Side-chain chemistry at the surface of a NifU family protein

A surface that mixes aromatic and aliphatic groups with charged ones poses a chemical problem: a binder must cover the nonpolar parts without stranding charges away from water or a partner. The surface considered here belongs to a SUF system NifU family Fe-S cluster assembly protein from Spirochaetota, and the binder is a 63-residue miniprotein. All structures and binding effects described here are computed predictions, not laboratory measurements.

Target sequence: MQFDDLYKEIIQDHYRHPRNKQALSDKDQGAVLDNPSCGDRVALKIVWDEEERISSISFDGEGCSISMASASMMTELLSGKTREEALATALEIHKVFRGEEPGENLEPFGDIVSLQGLVQYPVRLKCATLAWQTLDLLLNKEKL

Starting binder sequence: MTPEEVDEIISRNRRRLREGNDTEEVEALFESVPPELREEALDFLLFDGIEVDEDGRFVFLEV

Computed backbone of the complex, before any changes:
């Protein structure tokens, strides 16, 4: 089976019922990236609490179901993490997306594991990666 | 033709097909796919927000 039915259901659930999606004005956006291949777009905003944990993380954007579900899954995973925990998580996710580690290594990261079969399709890999690249941009600014 | 090539063709047409709401063009694109890759093509269309309804017709998902 090329695409697991349960994984497709998880992806479609995040696409139809995105977690933490909201309209972000240009001045509310902490970071934004486009996928130049297809025009998909992800914008992110993080609010930090007084303990420097992610109090809320939200996304806006448009694109294929993979890029939107990836953003939804990412915001769900990262809520409550420190900056350092988020960076460490992103590092592990990127290792899989770069082909340095197998797709099964996504298993600890909640619903993101549903994306493992898509890493072999270059177009969908770019879609899955977009939200995480936008996160890297946001966290490297250090001013959230 | 490989599954990756099918995905590239479908993905690069996503915006045009959705903005035009053009089910006839989706059908033509799908019919151009080799029969042995059509199950994969349905998955790729689904990832672009195009699914098959209970009557077997292509429909555009609203998100």

The binder meets the target through its first and third helices, a strand and its C-terminal loop. Each design makes one swap in the current lead, initially the starting sequence, and is compared with it. A swap is carried forward only if it scores above that lead.

The first design is Arg14Leu, in the binder's first helix, where arginine forms a salt bridge with target Asp40 and rests against Gly63 and Cys64. Predicted binding is weaker. Leucine holds no steady contact, and although binder Phe47 gains one with target Lys8, this apparently cannot replace a long, positive side chain beside an acidic patch.

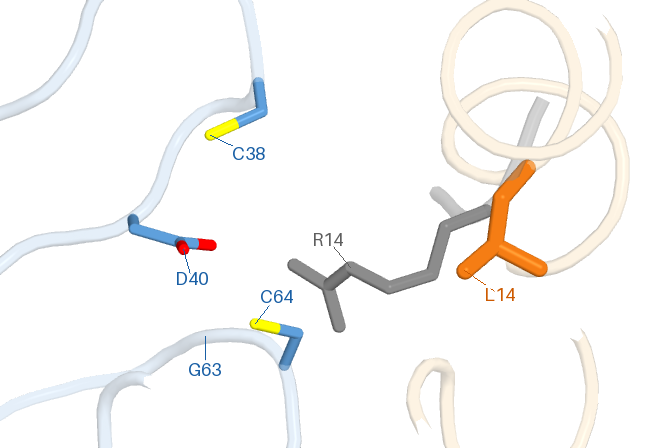
Arg14Leu near target Cys38, Asp40, Gly63 and Cys64, with the old side chain gray, the new one orange and target residues blue. Each close-up shows one of several predicted models, with close polar atoms joined by dashes; a bond that most other predictions lack is treated as absent in the text.

Phe44Asp alters a third-helix residue that lies against target Phe3 and Tyr121 and makes a backbone hydrogen bond to Arg124. The modelled interface deteriorates sharply. No reliable bound arrangement emerges, plausibly because a small carboxylate is a poor substitute for a ring among aromatic neighbors.

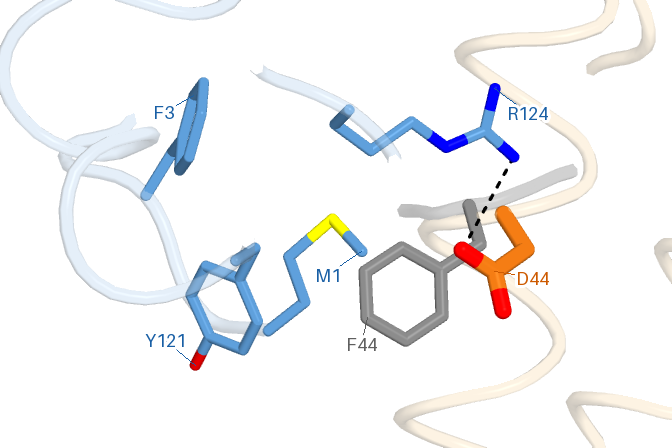
Phe44Asp with target Met1, Phe3, Tyr121 and Arg124.

Glu4Lys reverses a charge in the first helix, where glutamate touches target Tyr121 and Pro122. Predicted affinity is essentially unchanged, and Glu4 stays. Lysine touches the same residues, suggesting that the contact depends little on the sign of the charge.

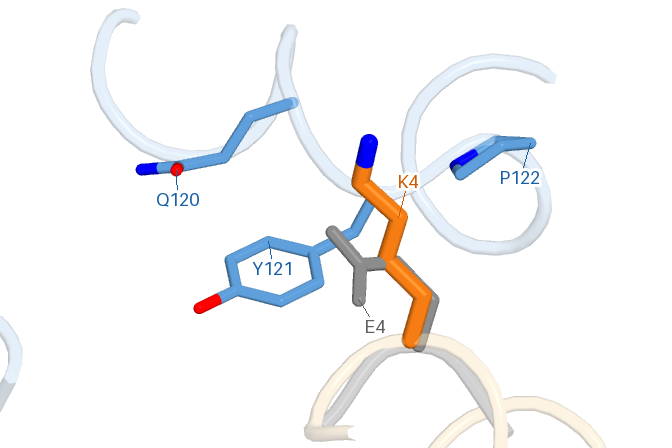
Glu4Lys with target Gln120, Tyr121 and Pro122.

In the binder's C-terminal loop, Leu61Lys replaces a side chain resting on target Arg16. This design scores below the current lead. Lysine finds no stable partner, perhaps because its charge repels the arginine. Binder Arg14 also shifts, leaving target Gly63 and hydrogen bonding to the backbone of Cys38.

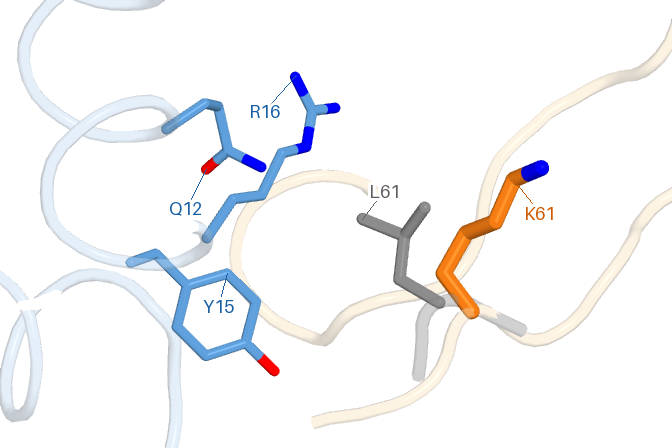
Leu61Lys with target Gln12, Tyr15 and Arg16.

Gly49Ile adds a branched side chain in the loop after the third helix, where glycine only grazes target Tyr15. The calculation strongly disfavors it and yields no dependable placement of the binder. The loop may need a backbone conformation accessible to glycine, or may lack room for isoleucine.

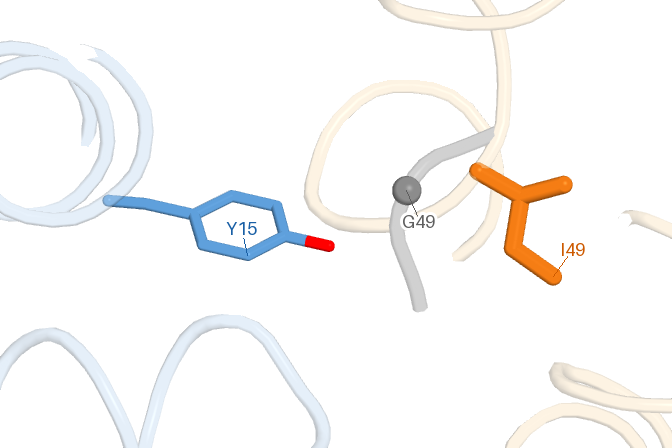
Gly49Ile beside target Tyr15.

Phe44Leu puts an aliphatic group in place of the binder ring that contacts target Phe3 and Tyr121. Predicted affinity decreases greatly. Leucine keeps those contacts and the backbone hydrogen bond to Arg124, but binder Glu4 loses target Tyr121, and binder Phe47 trades Arg124 for Lys8. Taken with the aspartate result, this suggests that the ring's size and shape matter beyond simple hydrophobicity.

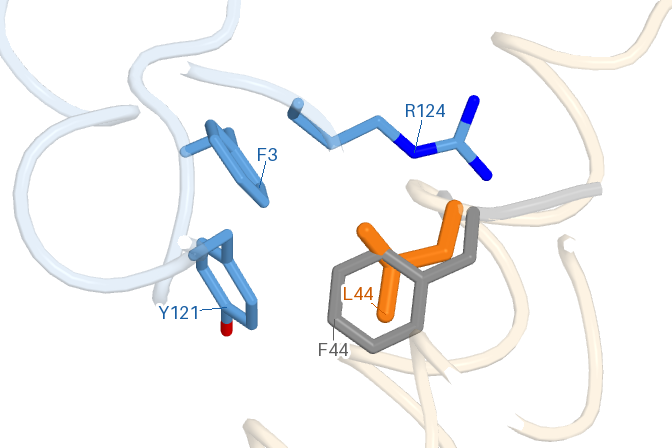
Leu46Ile is an isomeric swap in the third helix, at a residue that lies against target Gln12. The modelled interface deteriorates. Isoleucine still touches Gln12, so the contacts offer no explanation, though branching close to the backbone generally suits a helix less well.



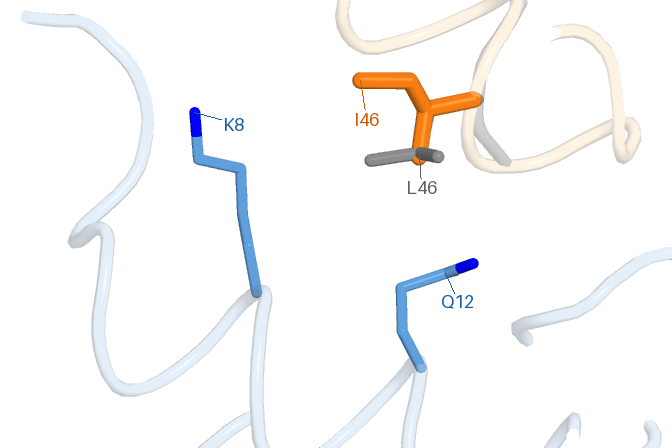
Leu46Ile with target Lys8 and Gln12.

Asp43Glu lengthens a third-helix acid that touches target Phe3 and forms a salt bridge with Lys8. The design scores about level with the current lead and is not retained. Glutamate keeps the salt bridge and hydrogen bonds to Tyr121, but no longer lies against Phe3 or Lys8. Binder Asp7 and Phe47 gain contacts while Glu4 and Phe44 lose some, and the changes seem to cancel.

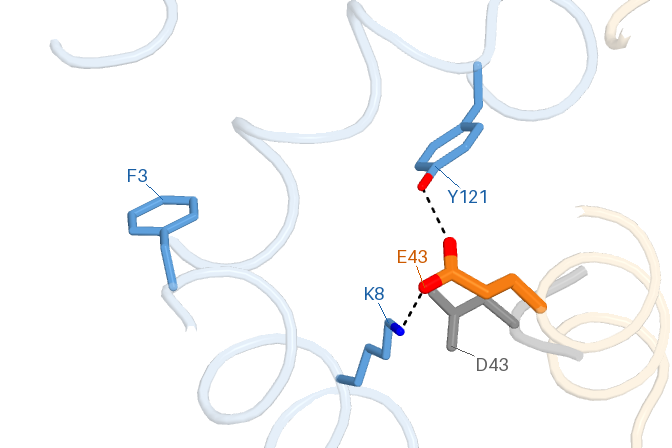
Asp43Glu with target Phe3, Lys8 and Tyr121.

Arg15Phe changes a first-helix residue that lightly brushes target Cys38 and Gly39. Predicted binding is weaker. The ring settles against both, and binder Arg14 gains a hydrogen bond to the Cys38 backbone, so added contact is not necessarily a benefit. A positive charge may simply suit the neighborhood of target Asp40 and Glu62 better.

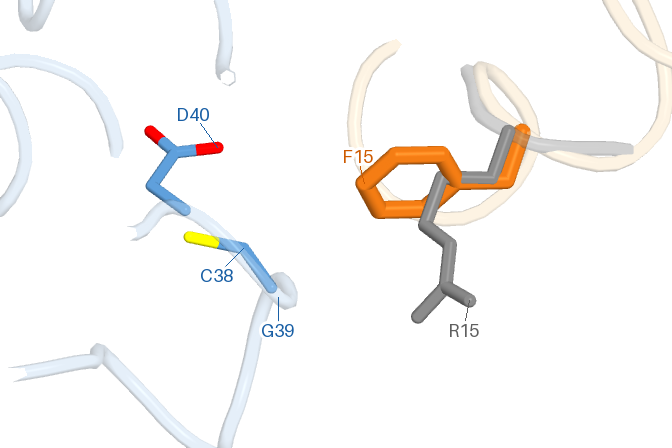
Arg15Phe with target Cys38, Gly39 and Asp40.

Ser11Gly removes a small first-helix side chain that makes only glancing contact with target Val123 and Arg124. The design scores far below the current lead. Glycine just brushes Arg124, and binder Asp7 gains target Val123, but binder Glu4 loses Tyr121 and Asp43 loses its packing against Phe3 and Lys8. Such scattered effects may reflect a loosened helix.

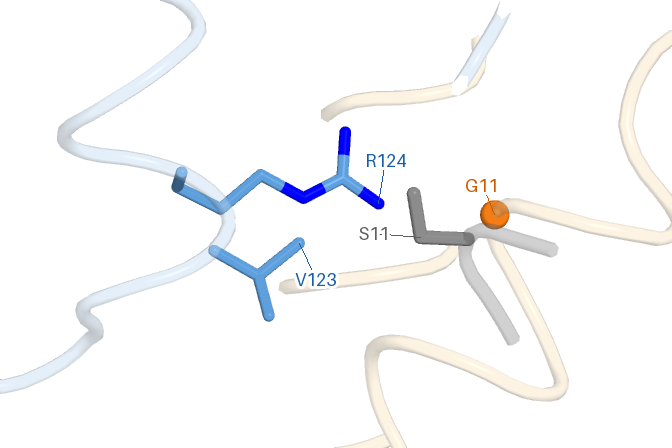
Ser11Gly with target Val123 and Arg124.

Asp22Val lies in a binder loop, at a position with no persistent target contact. The swap is disfavored by the calculation. Valine makes no lasting contact either, so the interface does not explain the result; an effect on the loop's own shape is possible.

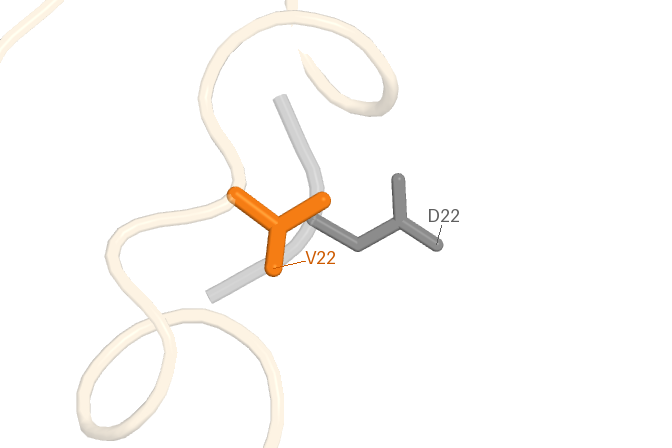
Asp22Val, with no target residue close enough to be drawn.

Ser11Pro revisits the binder serine at the edge of target Val123 and Arg124. Predicted affinity decreases steeply. Proline sits against Val123, but binder Glu4 loses target Tyr121 and binder Arg14 loses Cys64. Proline and glycine are both poor helix formers, which suggests that this position matters mainly for holding the helix in shape.

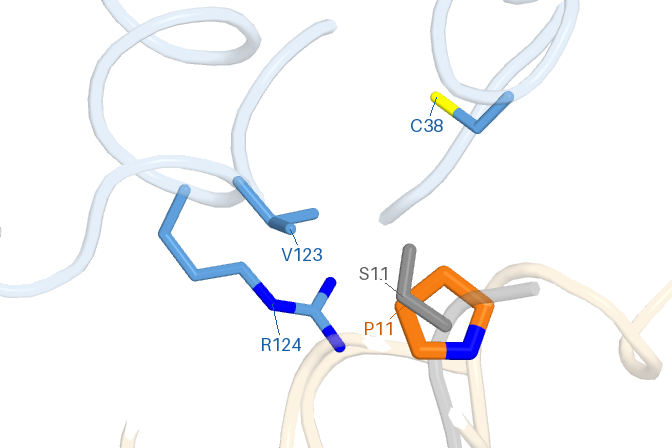
Ser11Pro with target Cys38, Val123 and Arg124.

Leu46Ala shortens the binder side chain resting on target Gln12. The result scores below the current lead. Alanine only skims Gln12 and Ser65, and since it suits helices well, lost packing is the likely cause.

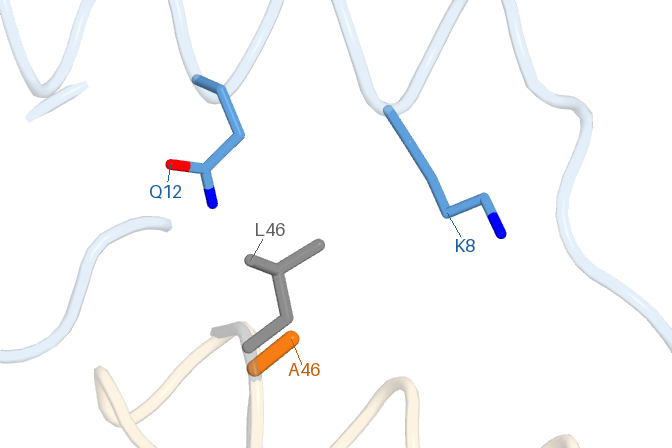
Leu46Ala with target Lys8 and Gln12.

Asp43Met replaces the binder acid that touches target Phe3 and pairs with Lys8 by a flexible, uncharged side chain. Predicted binding is stronger, and this design becomes the current lead. Methionine gives up the salt bridge and lies against Phe3 and Tyr121. Binder Asp7 gains target Val123 and binder Glu40 hydrogen bonds to Tyr121, while binder Glu4 loses Tyr121 and Phe44 loses Phe3. Since a longer acid made little difference, nonpolar packing against the target's rings probably explains the gain.

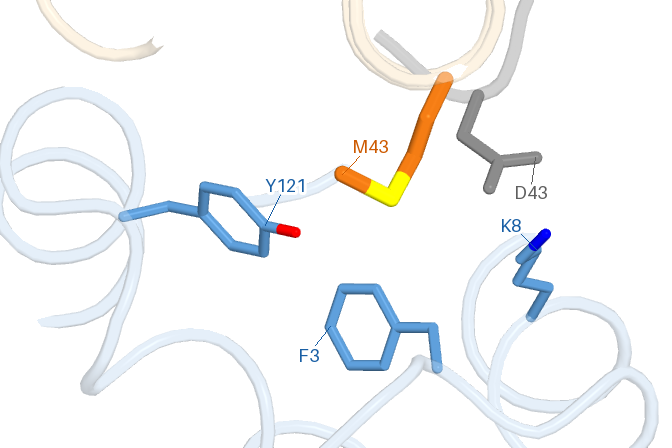
Asp43Met with target Phe3, Lys8 and Tyr121.

Leu46Phe, made with Met43 in place, enlarges the binder residue that contacts target Gln12. The modelled interface improves, and the swap joins the current lead. The ring lies against Lys8 and Ile11, and the residue makes a backbone hydrogen bond to Ser65. Binder Arg14 and Arg18 gain hydrogen bonds to target Gly63 and Tyr15, respectively, and binder Phe47 reaches Tyr121. The binder's Glu40 hydrogen bond and its Glu51 salt bridge to target Arg16 are lost. Phenylalanine appears to fill space that leucine, isoleucine and alanine cannot, although only phenylalanine is tested alongside Met43.

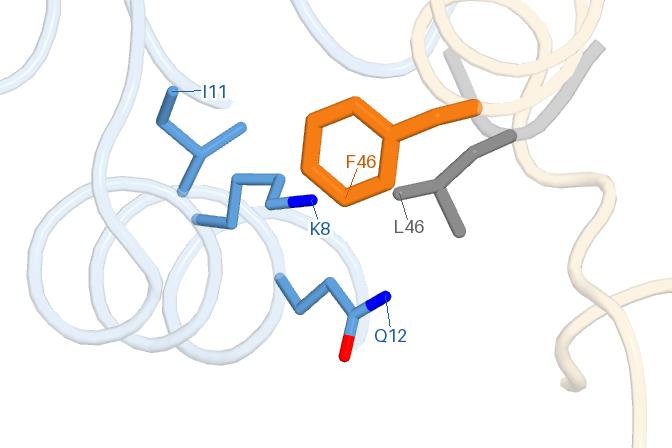
Leu46Phe with target Lys8, Ile11 and Gln12.

Glu62Gly, in the binder's C-terminal loop, alters a residue that makes a backbone hydrogen bond to target Arg16. Predicted binding is much weaker. The bond disappears, glycine merely grazes target Tyr15, and neighboring binder Val63 loses its contact with that ring. Greater flexibility probably lets the tail slip out of position.

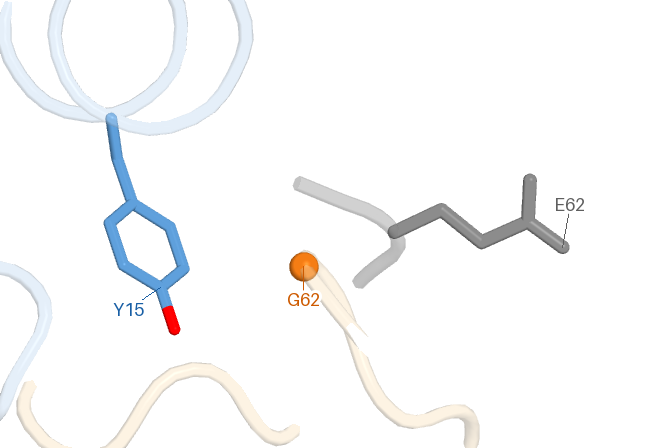
Glu62Gly beside target Tyr15.

The best design overall combines Asp43Met and Leu46Phe. It scores above the starting binder, and its interface is predicted with confidence.

Final binder sequence: MTPEEVDEIISRNRRRLREGNDTEEVEALFESVPPELREEALMFLFFDGIEVDEDGRFVFLEV

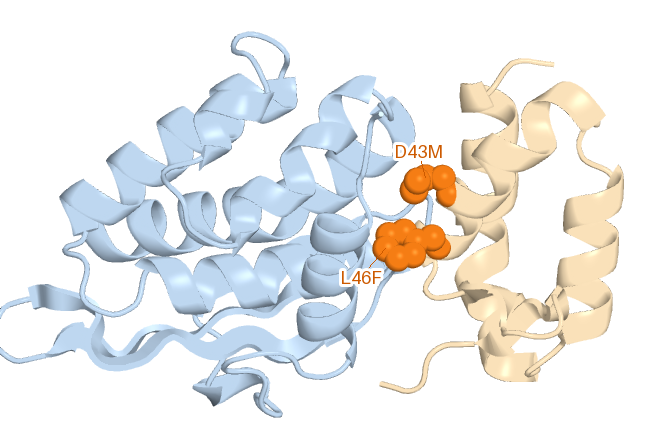
The final complex, with the target pale blue, the binder pale orange and side chains that differ from the start shown as orange spheres.

The predictions favor a nonpolar center on the binder's third helix: methionine at 43 against target Phe3, Lys8 and Tyr121, phenylalanine at 44 beside Tyr121, and phenylalanine at 46 against Lys8 and Ile11. Binder Phe47, never varied, contacts target Phe3, Ile66, Leu118, Tyr121 and Arg124 and hydrogen bonds to Ser65. Around this center, the calculation favors arginines at binder positions 14 and 15, facing the acidic patch of target Asp40 and Glu62, while the untested binder Asp7 and Asp48 pair with target Arg124. In the tail, it prefers Leu61 and Glu62 along the target helix bearing Tyr15 and Arg16. Binder position 4 tolerates either charge. The predictions argue against losing the ring at 44, against isoleucine or alanine at 46, against nonpolar replacements at 14, 15 and 22, and against lysine at 61. They weigh heavily against swaps likely to disturb the backbone: glycine or proline at 11, isoleucine at 49 and glycine at 62.